The target is a putative DNA-binding protein of the MmcQ/YjbR family, from the Bacteroidota/Chlorobiota group.

Target sequence: MSVEEIQNICRQLPTVTEDIKWGHDLVFSVGEKMFCVVGLDQSPTTASFKVRDDEFEEISNSPGFKPAPYVARYKWVLIEDVNKMKKADWEKYLLQSYELVKNKLPLKVRK

Starting minibinder sequence: QPPLPKNRRALIRMIRRMARRYRRLQRRGKRGARPAREELYFALMAIQESDDPGLAAFVIRAVAAQ

Modelled complex:
């Protein structure tokens, strides 16, 4: 799984914006709220995204995953190497994170 | 990792301190700049999740202005 493949998945989602912040982090947003952050200057490349409440404990305790610092109580996980998940799982989790973040937006920006 | 303060003013002060530390390390070319940026970034995500959009917008602007 490459950064380019992550970009391709996110770019197909409606109203996604993409930015590199502070020269080093690739950030995907919906309604100006982040739903995925890729640590481009990490070796191996890392990523953080939001998961459902009912799966957080299982995913965050899986090998290669951990609760994301500061945001674990909001059910964000960090994958320590983006190659630890298959493309199909990335497609599922990126869509899921996008929807979780989008559904907390005010109605006027969801569109 | 200690939880972020729920108090709005204390949270703003903490984020500003994190941002100043990151910028100082970055200017000096220190290896600690990368971990400091990561902490700041996770803190900004936590603010995003706080359901206080005025705070998130304010902190993002305050960090960018410094």
């Amino acid at each position: 799984m490459s950064v380019e493949e992550i970009q391709n998945i996110c770019r197909q989602l409606p109203t996604v914006t993409e930015d590199i912040k502070w020269g080093h982090d690739l950030v995907f947003s919906v309604g100006e709220k982040m739903f995925c952050v890729v640590g481009l200057d990490q070796s191996p490349t890392t990523a953080s995204f939001k998961v459902r409440d009912d799966e957080f404990e299982e995913i965050s305790n899986s090998p290669g995953f951990k609760p994301a610092p500061y945001v674990a109580r909001y059910k964000w996980v960090l994958i320590e190497d983006v190659n630890k998940m298959k493309k199909a799982d990335w497609e599922k989790y990126l869509l899921q994170s996008y929807e979780l973040v989008k559904n907390k937006l005010p109605l006027k920006v969801r569109k | 990792q200690p939880p972020l303060p729920k108090n709005r003013r204390a949270l703003i002060r903490m984020i500003r301190r994190m941002a100043r530390r990151y910028r100082r390390l970055q200017r000096r070319g220190k290896r600690g700049a990368r971990p400091a940026r990561e902490e700041l970034y996770f803190a900004l995500m936590a603010i995003q999740e706080s359901d206080d959009p005025g705070l998130a917008a304010f902190v993002i602007r305050a960090v960018a202005a410094q």

Every structure and binding effect described here is computed rather than measured.

The first mutant carries F42Y, which adds a hydroxyl to an aromatic ring in the binder's second helix. The starting design, our initial reference, has no reliable placement on the target, so F42 has no assignable partners. The way I read the prediction, F42Y is a non-event for binding. The mutant's placement is just as uncertain, and the edit is dropped.

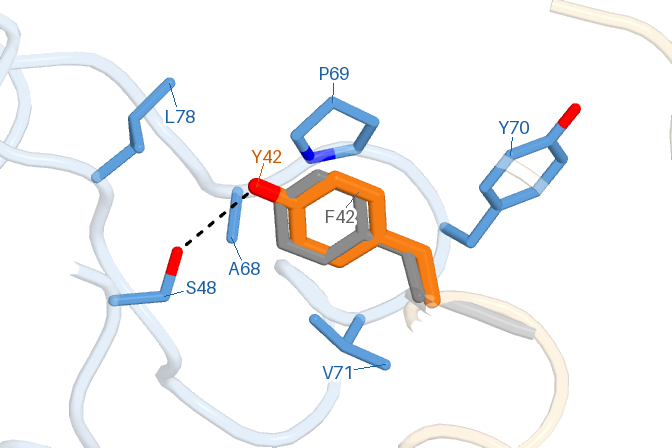
F42Y with target S48, A68, P69, Y70, V71 and L78, showing the old side chain in gray, the new one in orange and target residues in blue. Here and below, any dashes link polar atoms that lie close in one sampled model; the text counts only contacts that most of the models share.

E38D+E39D shortens two acidic side chains in the second helix, neither with known contacts. Upon these edits, the complex is predicted to form about as readily as before. Keeping the charges while reducing their reach leaves the docking unresolved, and the reference stands.

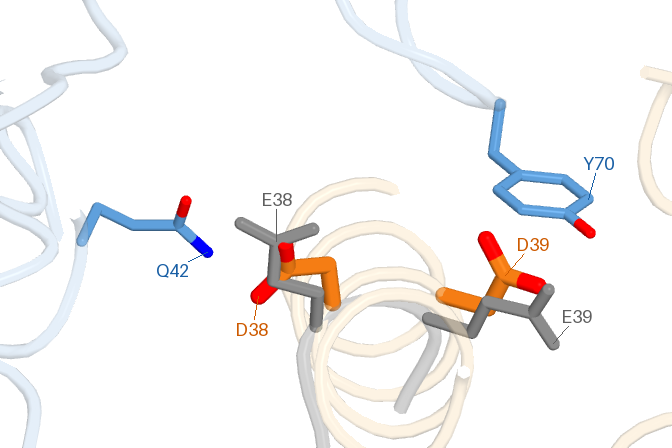
E38D+E39D with target Q42 and Y70.

L40I moves a side-chain branch closer to the backbone of the second helix, again where contacts are unknown. Predicted affinity following L40I is maintained at about the reference level. No dependable binding geometry emerges, and the leucine stays.

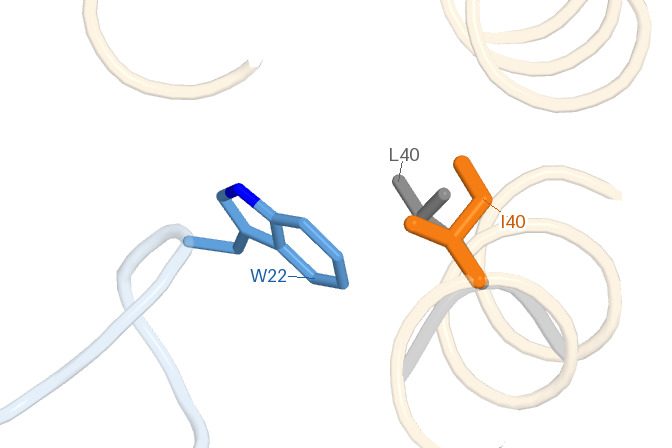
L40I with target W22.

P3E+M18G puts an acid in the binder's opening loop and removes a side chain from its first helix. Neither original residue has defined partners. Computed binding strength for this mutant seems level with the reference. There is still no trustworthy interface to interpret, and neither edit is kept.

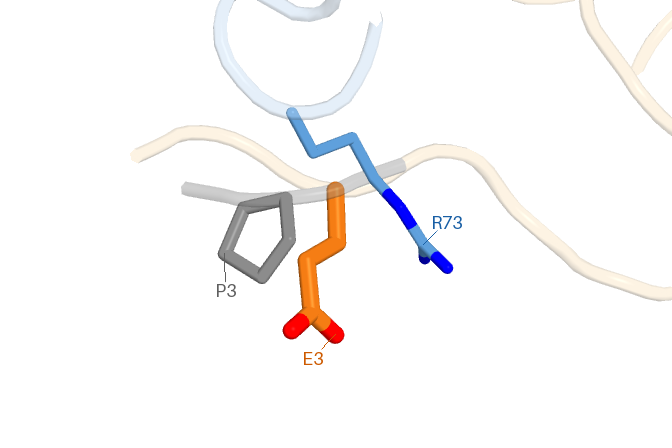
P3E with target R73.

R31P+M45L changes two second-helix residues whose contacts are likewise undefined. The modeled complex suggests that the pair tightens binding to the target. The binder now takes a definite position, with its L45 against target M34 and W76, while its P31 makes no consistent contact. Leucine may fit this hydrophobic patch with less flexibility than methionine, or proline may shape the helix, but the two effects cannot be separated. This mutant becomes the reference.

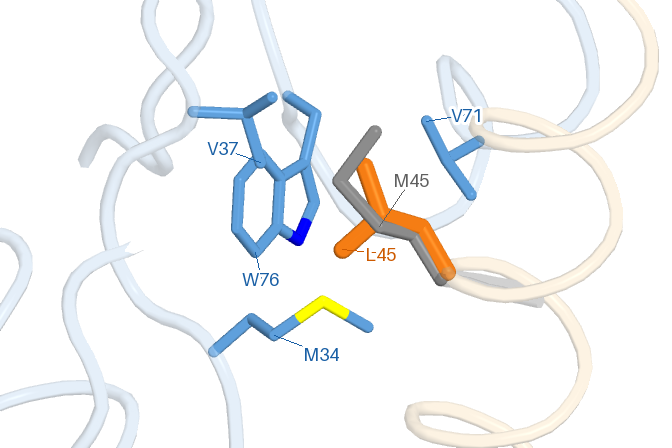
M45L with target M34, V37, V71 and W76.

F42V+L45S alters two hydrophobic residues of the second helix. Binder F42 lies against target A68, P69, Y70 and L78, and binder L45 against target M34 and W76. As I see it, the pair is a large predicted loss for binding. The binder can no longer be placed reliably, probably because a small valine and a polar serine cannot cover these nonpolar surfaces. Both edits are discarded.

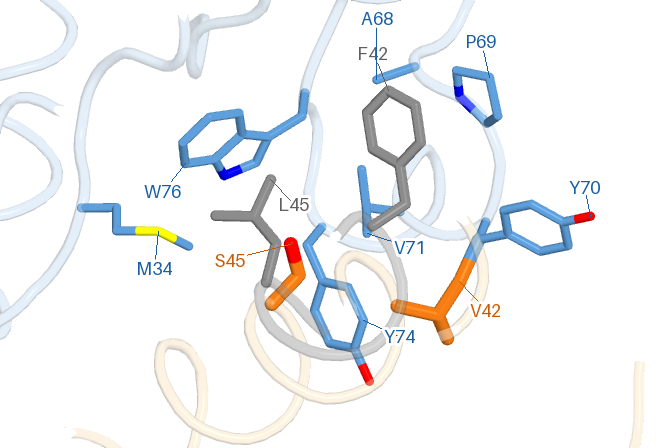
F42V+L45S with target M34, A68, P69, Y70, V71, Y74 and W76.

Y41R replaces a second-helix tyrosine that rests on target W22, D25 and V37. Upon Y41R, the complex is predicted to form more readily. The arginine still touches target W22 and V37 and forms a salt bridge with D25. Elsewhere, binder R34 gains a salt bridge to target D41, and binder F42 loses touch with target L78. Arginine likely suits this mixed site because its long stem packs while its tip pairs with the acid. The edit is carried forward.

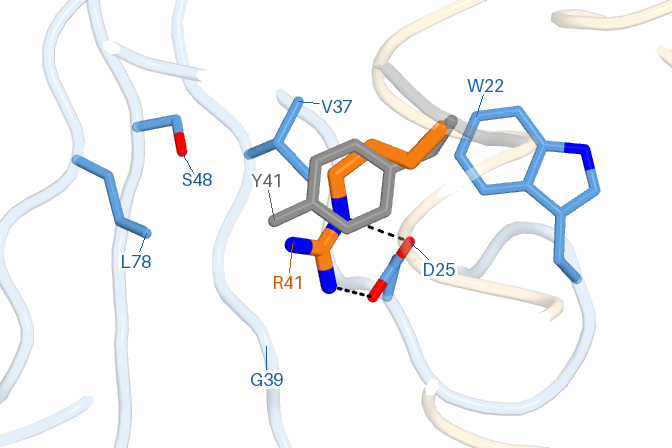
Y41R with target W22, D25, V37, G39, S48 and L78.

V63T puts a hydroxyl into the third helix, where the valine has no lasting contact with the target. Expected affinity following V63T stays near that of the reference. The threonine touches target K21 and W22 and makes a backbone hydrogen bond to K21, while binder Q1 loses its hydrogen bond to target Y70. New contacts need not add up to a net gain, and the valine is retained.

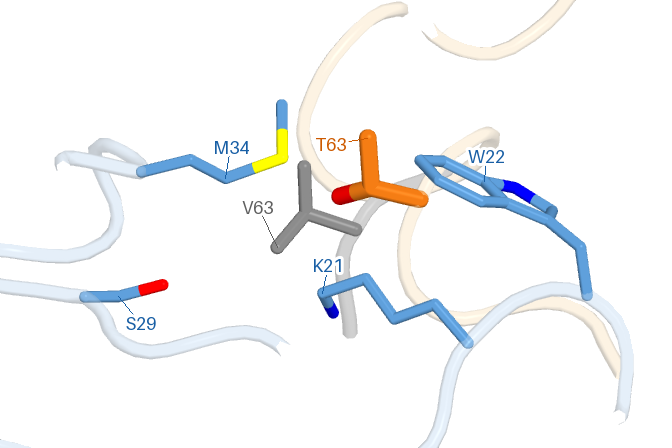
V63T with target K21, W22, S29 and M34.

R37N+R41M+L45M runs along one face of the second helix. Binder R37 rests on target W22 and H24 and pairs with D25 and D41. Binder R41 meets target W22, V37 and D25, and binder L45 covers target M34, V37 and W76. Predicted binding strength for this mutant seems far lower than for the reference.

Both new methionines pack broadly, and the asparagine touches target W22 and hydrogen-bonds to D25, but the arginines' salt bridges are gone. Extra packing apparently cannot replace charge pairing, although the return to methionine at position 45 may also contribute. The reference is unchanged.

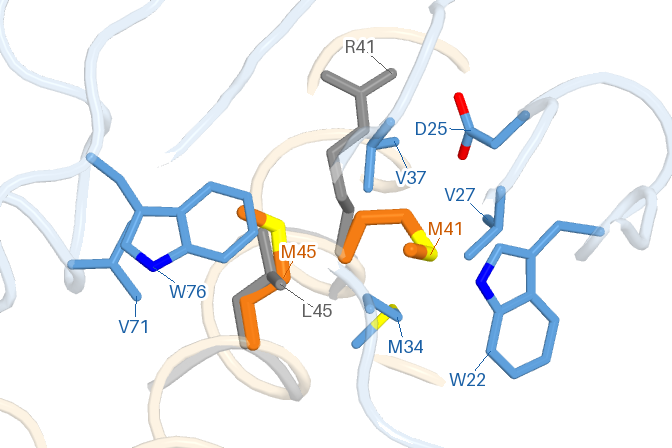
R41M+L45M with target W22, D25, V27, M34, V37, V71 and W76.

P3I+R37Y+E49Q spans the opening loop and second helix. Binder P3 grazes target Y70, and binder R37 pairs with target D25 and D41. Binder E49 lies against target K50, Y74 and W76, forming salt bridges with K50 and K104. The modeled complex suggests that these edits loosen binding.

The isoleucine remains peripheral. The tyrosine packs against target W22 and H24 and hydrogen-bonds to D25, while the glutamine bonds to the backbone of target M34. Trading salt bridges for neutral hydrogen bonds is the likely cost, though no single edit can be blamed. None is kept.

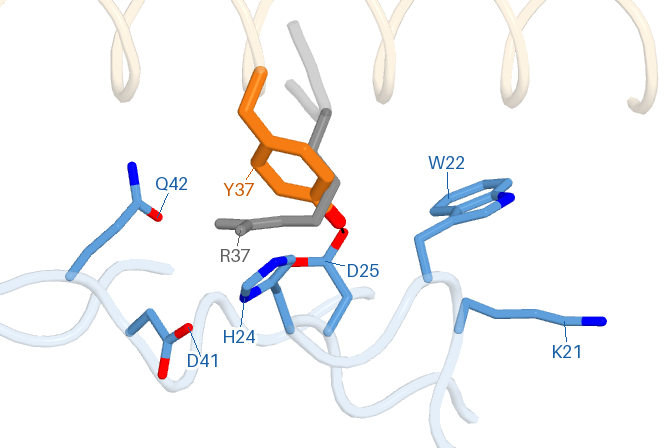
R37Y with target K21, W22, H24, D25, D41 and Q42.

P3R+S50L changes two residues at the rim: the binder's loop proline brushes target Y70, and its second-helix serine brushes target Y74. To my eye, the computed result is a non-event for binding. The arginine sits near the like charge of target R73, and the leucine hardly reaches Y74. Binder P2 gains packing against target P69 and Y70, while binder D51 loses salt bridges to target K33 and K104. Gains and losses may cancel, and the reference stands.

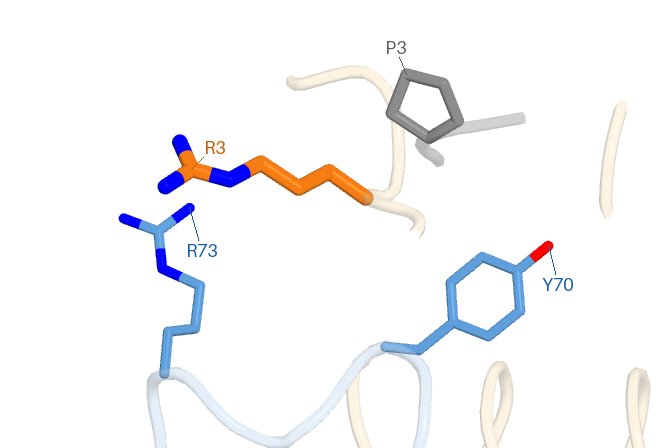
P3R with target Y70 and R73.

E49R reverses the charge of the second-helix glutamate that pairs with target K50 and K104. Upon E49R, the complex is predicted to form far less readily. No reliable docking remains. The likely cause is that a bulky positive side chain now faces lysines that previously had an acidic partner. The glutamate stays.

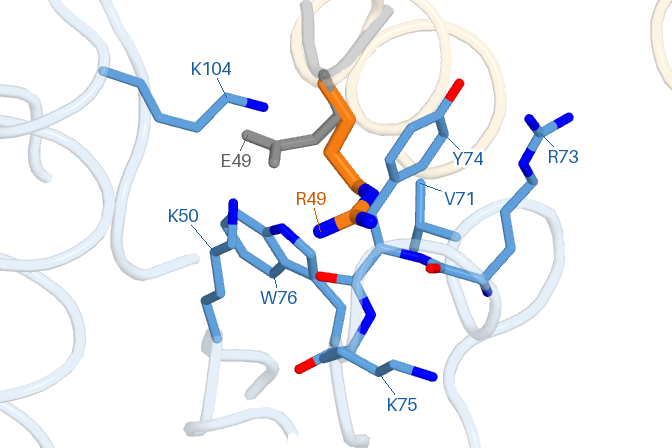
E49R laid onto the reference's pose, with target K50, V71, R73, Y74, K75, W76 and K104.

P3R+R34V+G54A edits the opening loop, second helix and third helix. Binder P3 skims target Y70, binder R34 pairs with target D41 and touches Q42, and binder G54 has no regular partner. Predicted affinity following these edits increases over the reference.

The valine keeps the contact with target Q42 without the salt bridge, the arginine only skims Y70, and the alanine has no steady partner. Binder Q1 trades its hydrogen bond to target Y70 for packing on A72, and binder P2 settles against target P69 and Y70. Alanine may stabilize its helix or the loop may sit better, but the contacts do not single out a cause. All three edits are carried forward.

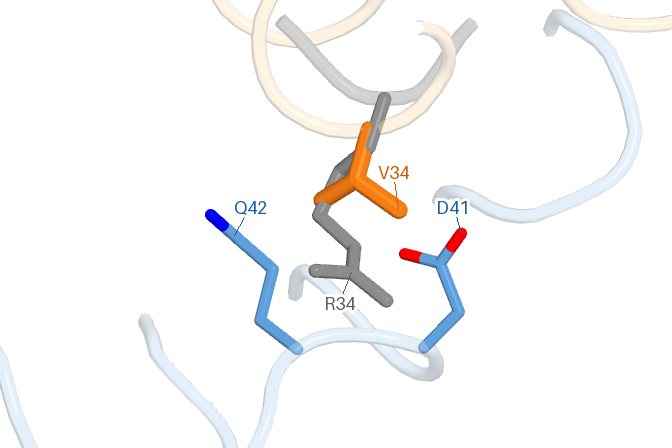
R34V with target D41 and Q42.

R23Y places an aromatic ring in the first helix, where the arginine has no persistent target contact. Modeled binding strength for this mutant seems higher than for the reference. The tyrosine makes only glancing contact with target W22, too little to explain the gain. The edit joins the reference.

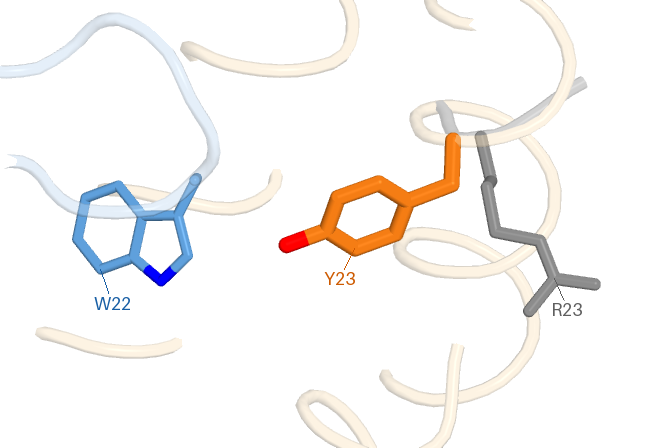
R23Y with target W22.

E39M replaces a second-helix glutamate that both touches and hydrogen-bonds to target Y70. The modeled complex suggests that E39M loosens binding relative to the reference. Methionine keeps the packing but loses the hydrogen bond, and binder M18 also loses contact with target Y70. A polar partner probably helps hold that ring against the binder, so the glutamate is retained.

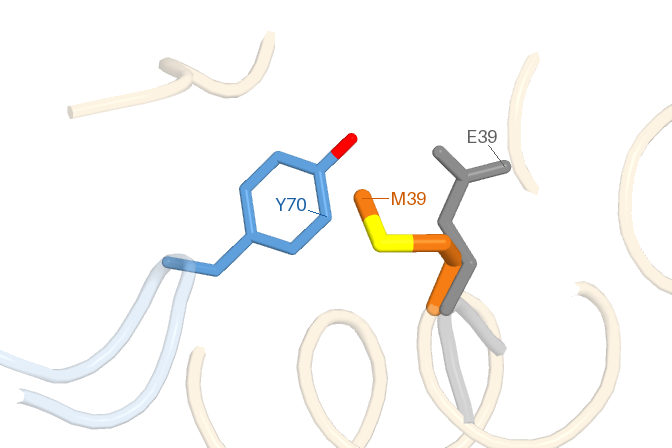
E39M with target Y70.

F42A removes the second-helix ring that now contacts target S48, A68, P69, Y70 and L78. The way I see it, F42A is a large loss for predicted binding. Alanine reaches only target P69 and Y70. Binder P2 also loses contact with target P69, and binder R41 loses a hydrogen bond to target Q42. This single edit supports the idea that the site needs a bulky side chain to fill it. Phenylalanine stays.

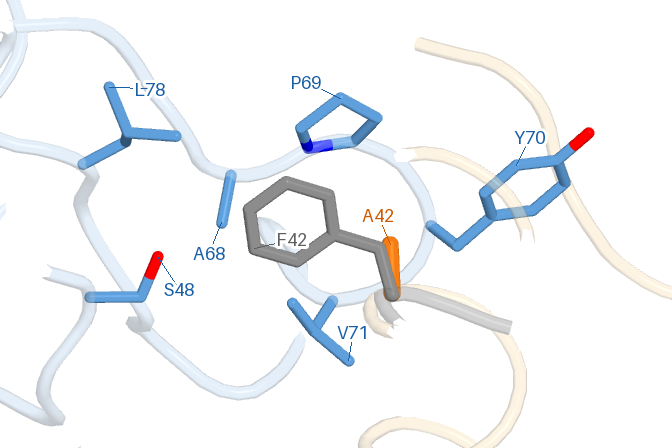
F42A with target S48, A68, P69, Y70, V71 and L78.

Q26E adds a negative charge to a first-helix residue that lightly touches target W22, G23 and H24. Upon Q26E, the complex is expected to form about as readily as with the reference. The glutamate hydrogen-bonds to target H24, but at the edge of an interface such a bond may be worth little more than one to water. The edit is dropped.

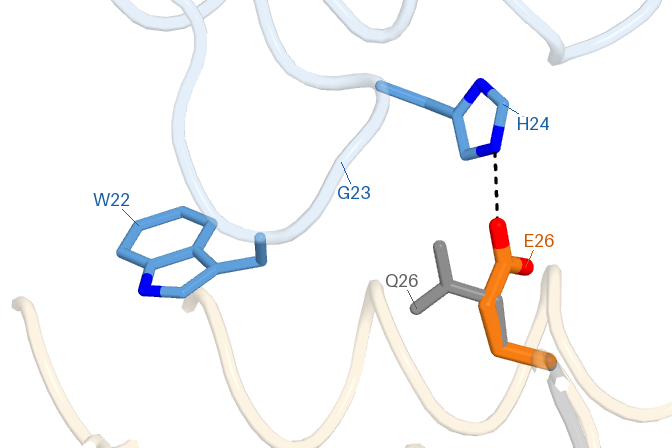
Q26E with target W22, G23 and H24.

A10G+L11T+M14Y alters the first helix. Binder A10 and L11 have no stable target contacts, and binder M14 just reaches target Y70. Computed affinity following these edits increases relative to the reference. The new tyrosine packs against target Y70 and hydrogen-bonds to it, and binder Q1 gains a bond to that residue's backbone. The glycine and threonine find no consistent partners. A fuller enclosure of target Y70 is a plausible reason, although the tyrosine is not tested alone. All three edits are kept.

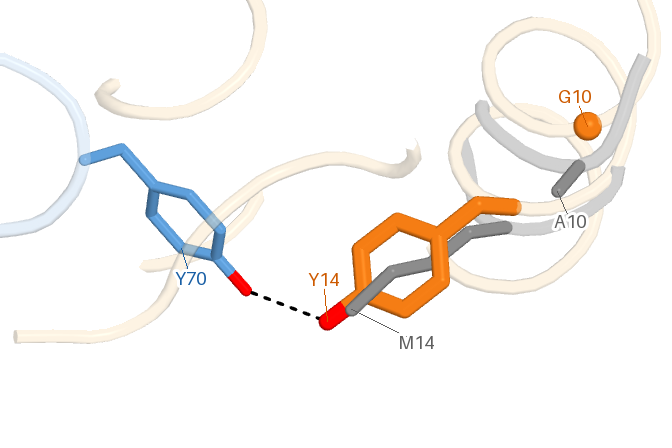
M14Y+A10G with target Y70.

This last mutant is the best design overall, with a confidently modeled interface and far better predicted binding than the start. It carries P3R+A10G+L11T+M14Y+R23Y+R31P+R34V+Y41R+M45L+G54A.

Final sequence: QPRLPKNRRGTIRYIRRMARRYYRLQRRGKPGAVPAREELRFALLAIQESDDPALAAFVIRAVAAQ

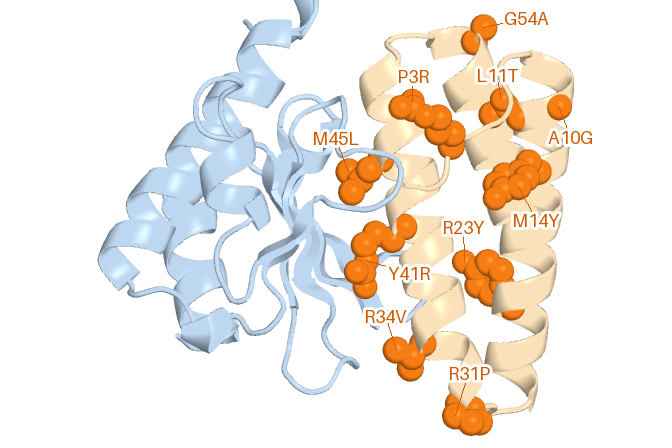
The whole final complex, with the target in pale blue, the binder in pale orange and side chains that differ from the start as orange spheres.

Against this target, the predictions favor a binder whose second helix presents a hydrophobic center between oppositely charged flanks. At the center, binder position 42 calls for a large ring such as phenylalanine against target A68, P69, Y70 and L78. Position 45 suits a nonpolar side chain such as leucine against target M34, V37 and W76. On one flank, binder R37 and R41 lie across target W22 and pair with target D41 and D25, respectively. On the other, binder E49 and D51 offer acids to the target's lysines K33, K50 and K104.

The predictions also favor surrounding target Y70 with both packing and hydrogen bonds. Binder E39 and Y14 supply both, supported by binder M18, A46 and the opening loop.

They disfavor shrinking the hydrophobic center, placing a positive charge at binder position 49, or exchanging the hydrogen-bonding glutamate at position 39 for a nonpolar residue. Combinations that neutralize binder R37 along with R41 or E49 also fare worse. Added hydrogen bonds at the periphery, as at binder positions 26 and 63, bring no clear predicted benefit, so the central packing and the matched charges beside it are the features to preserve first.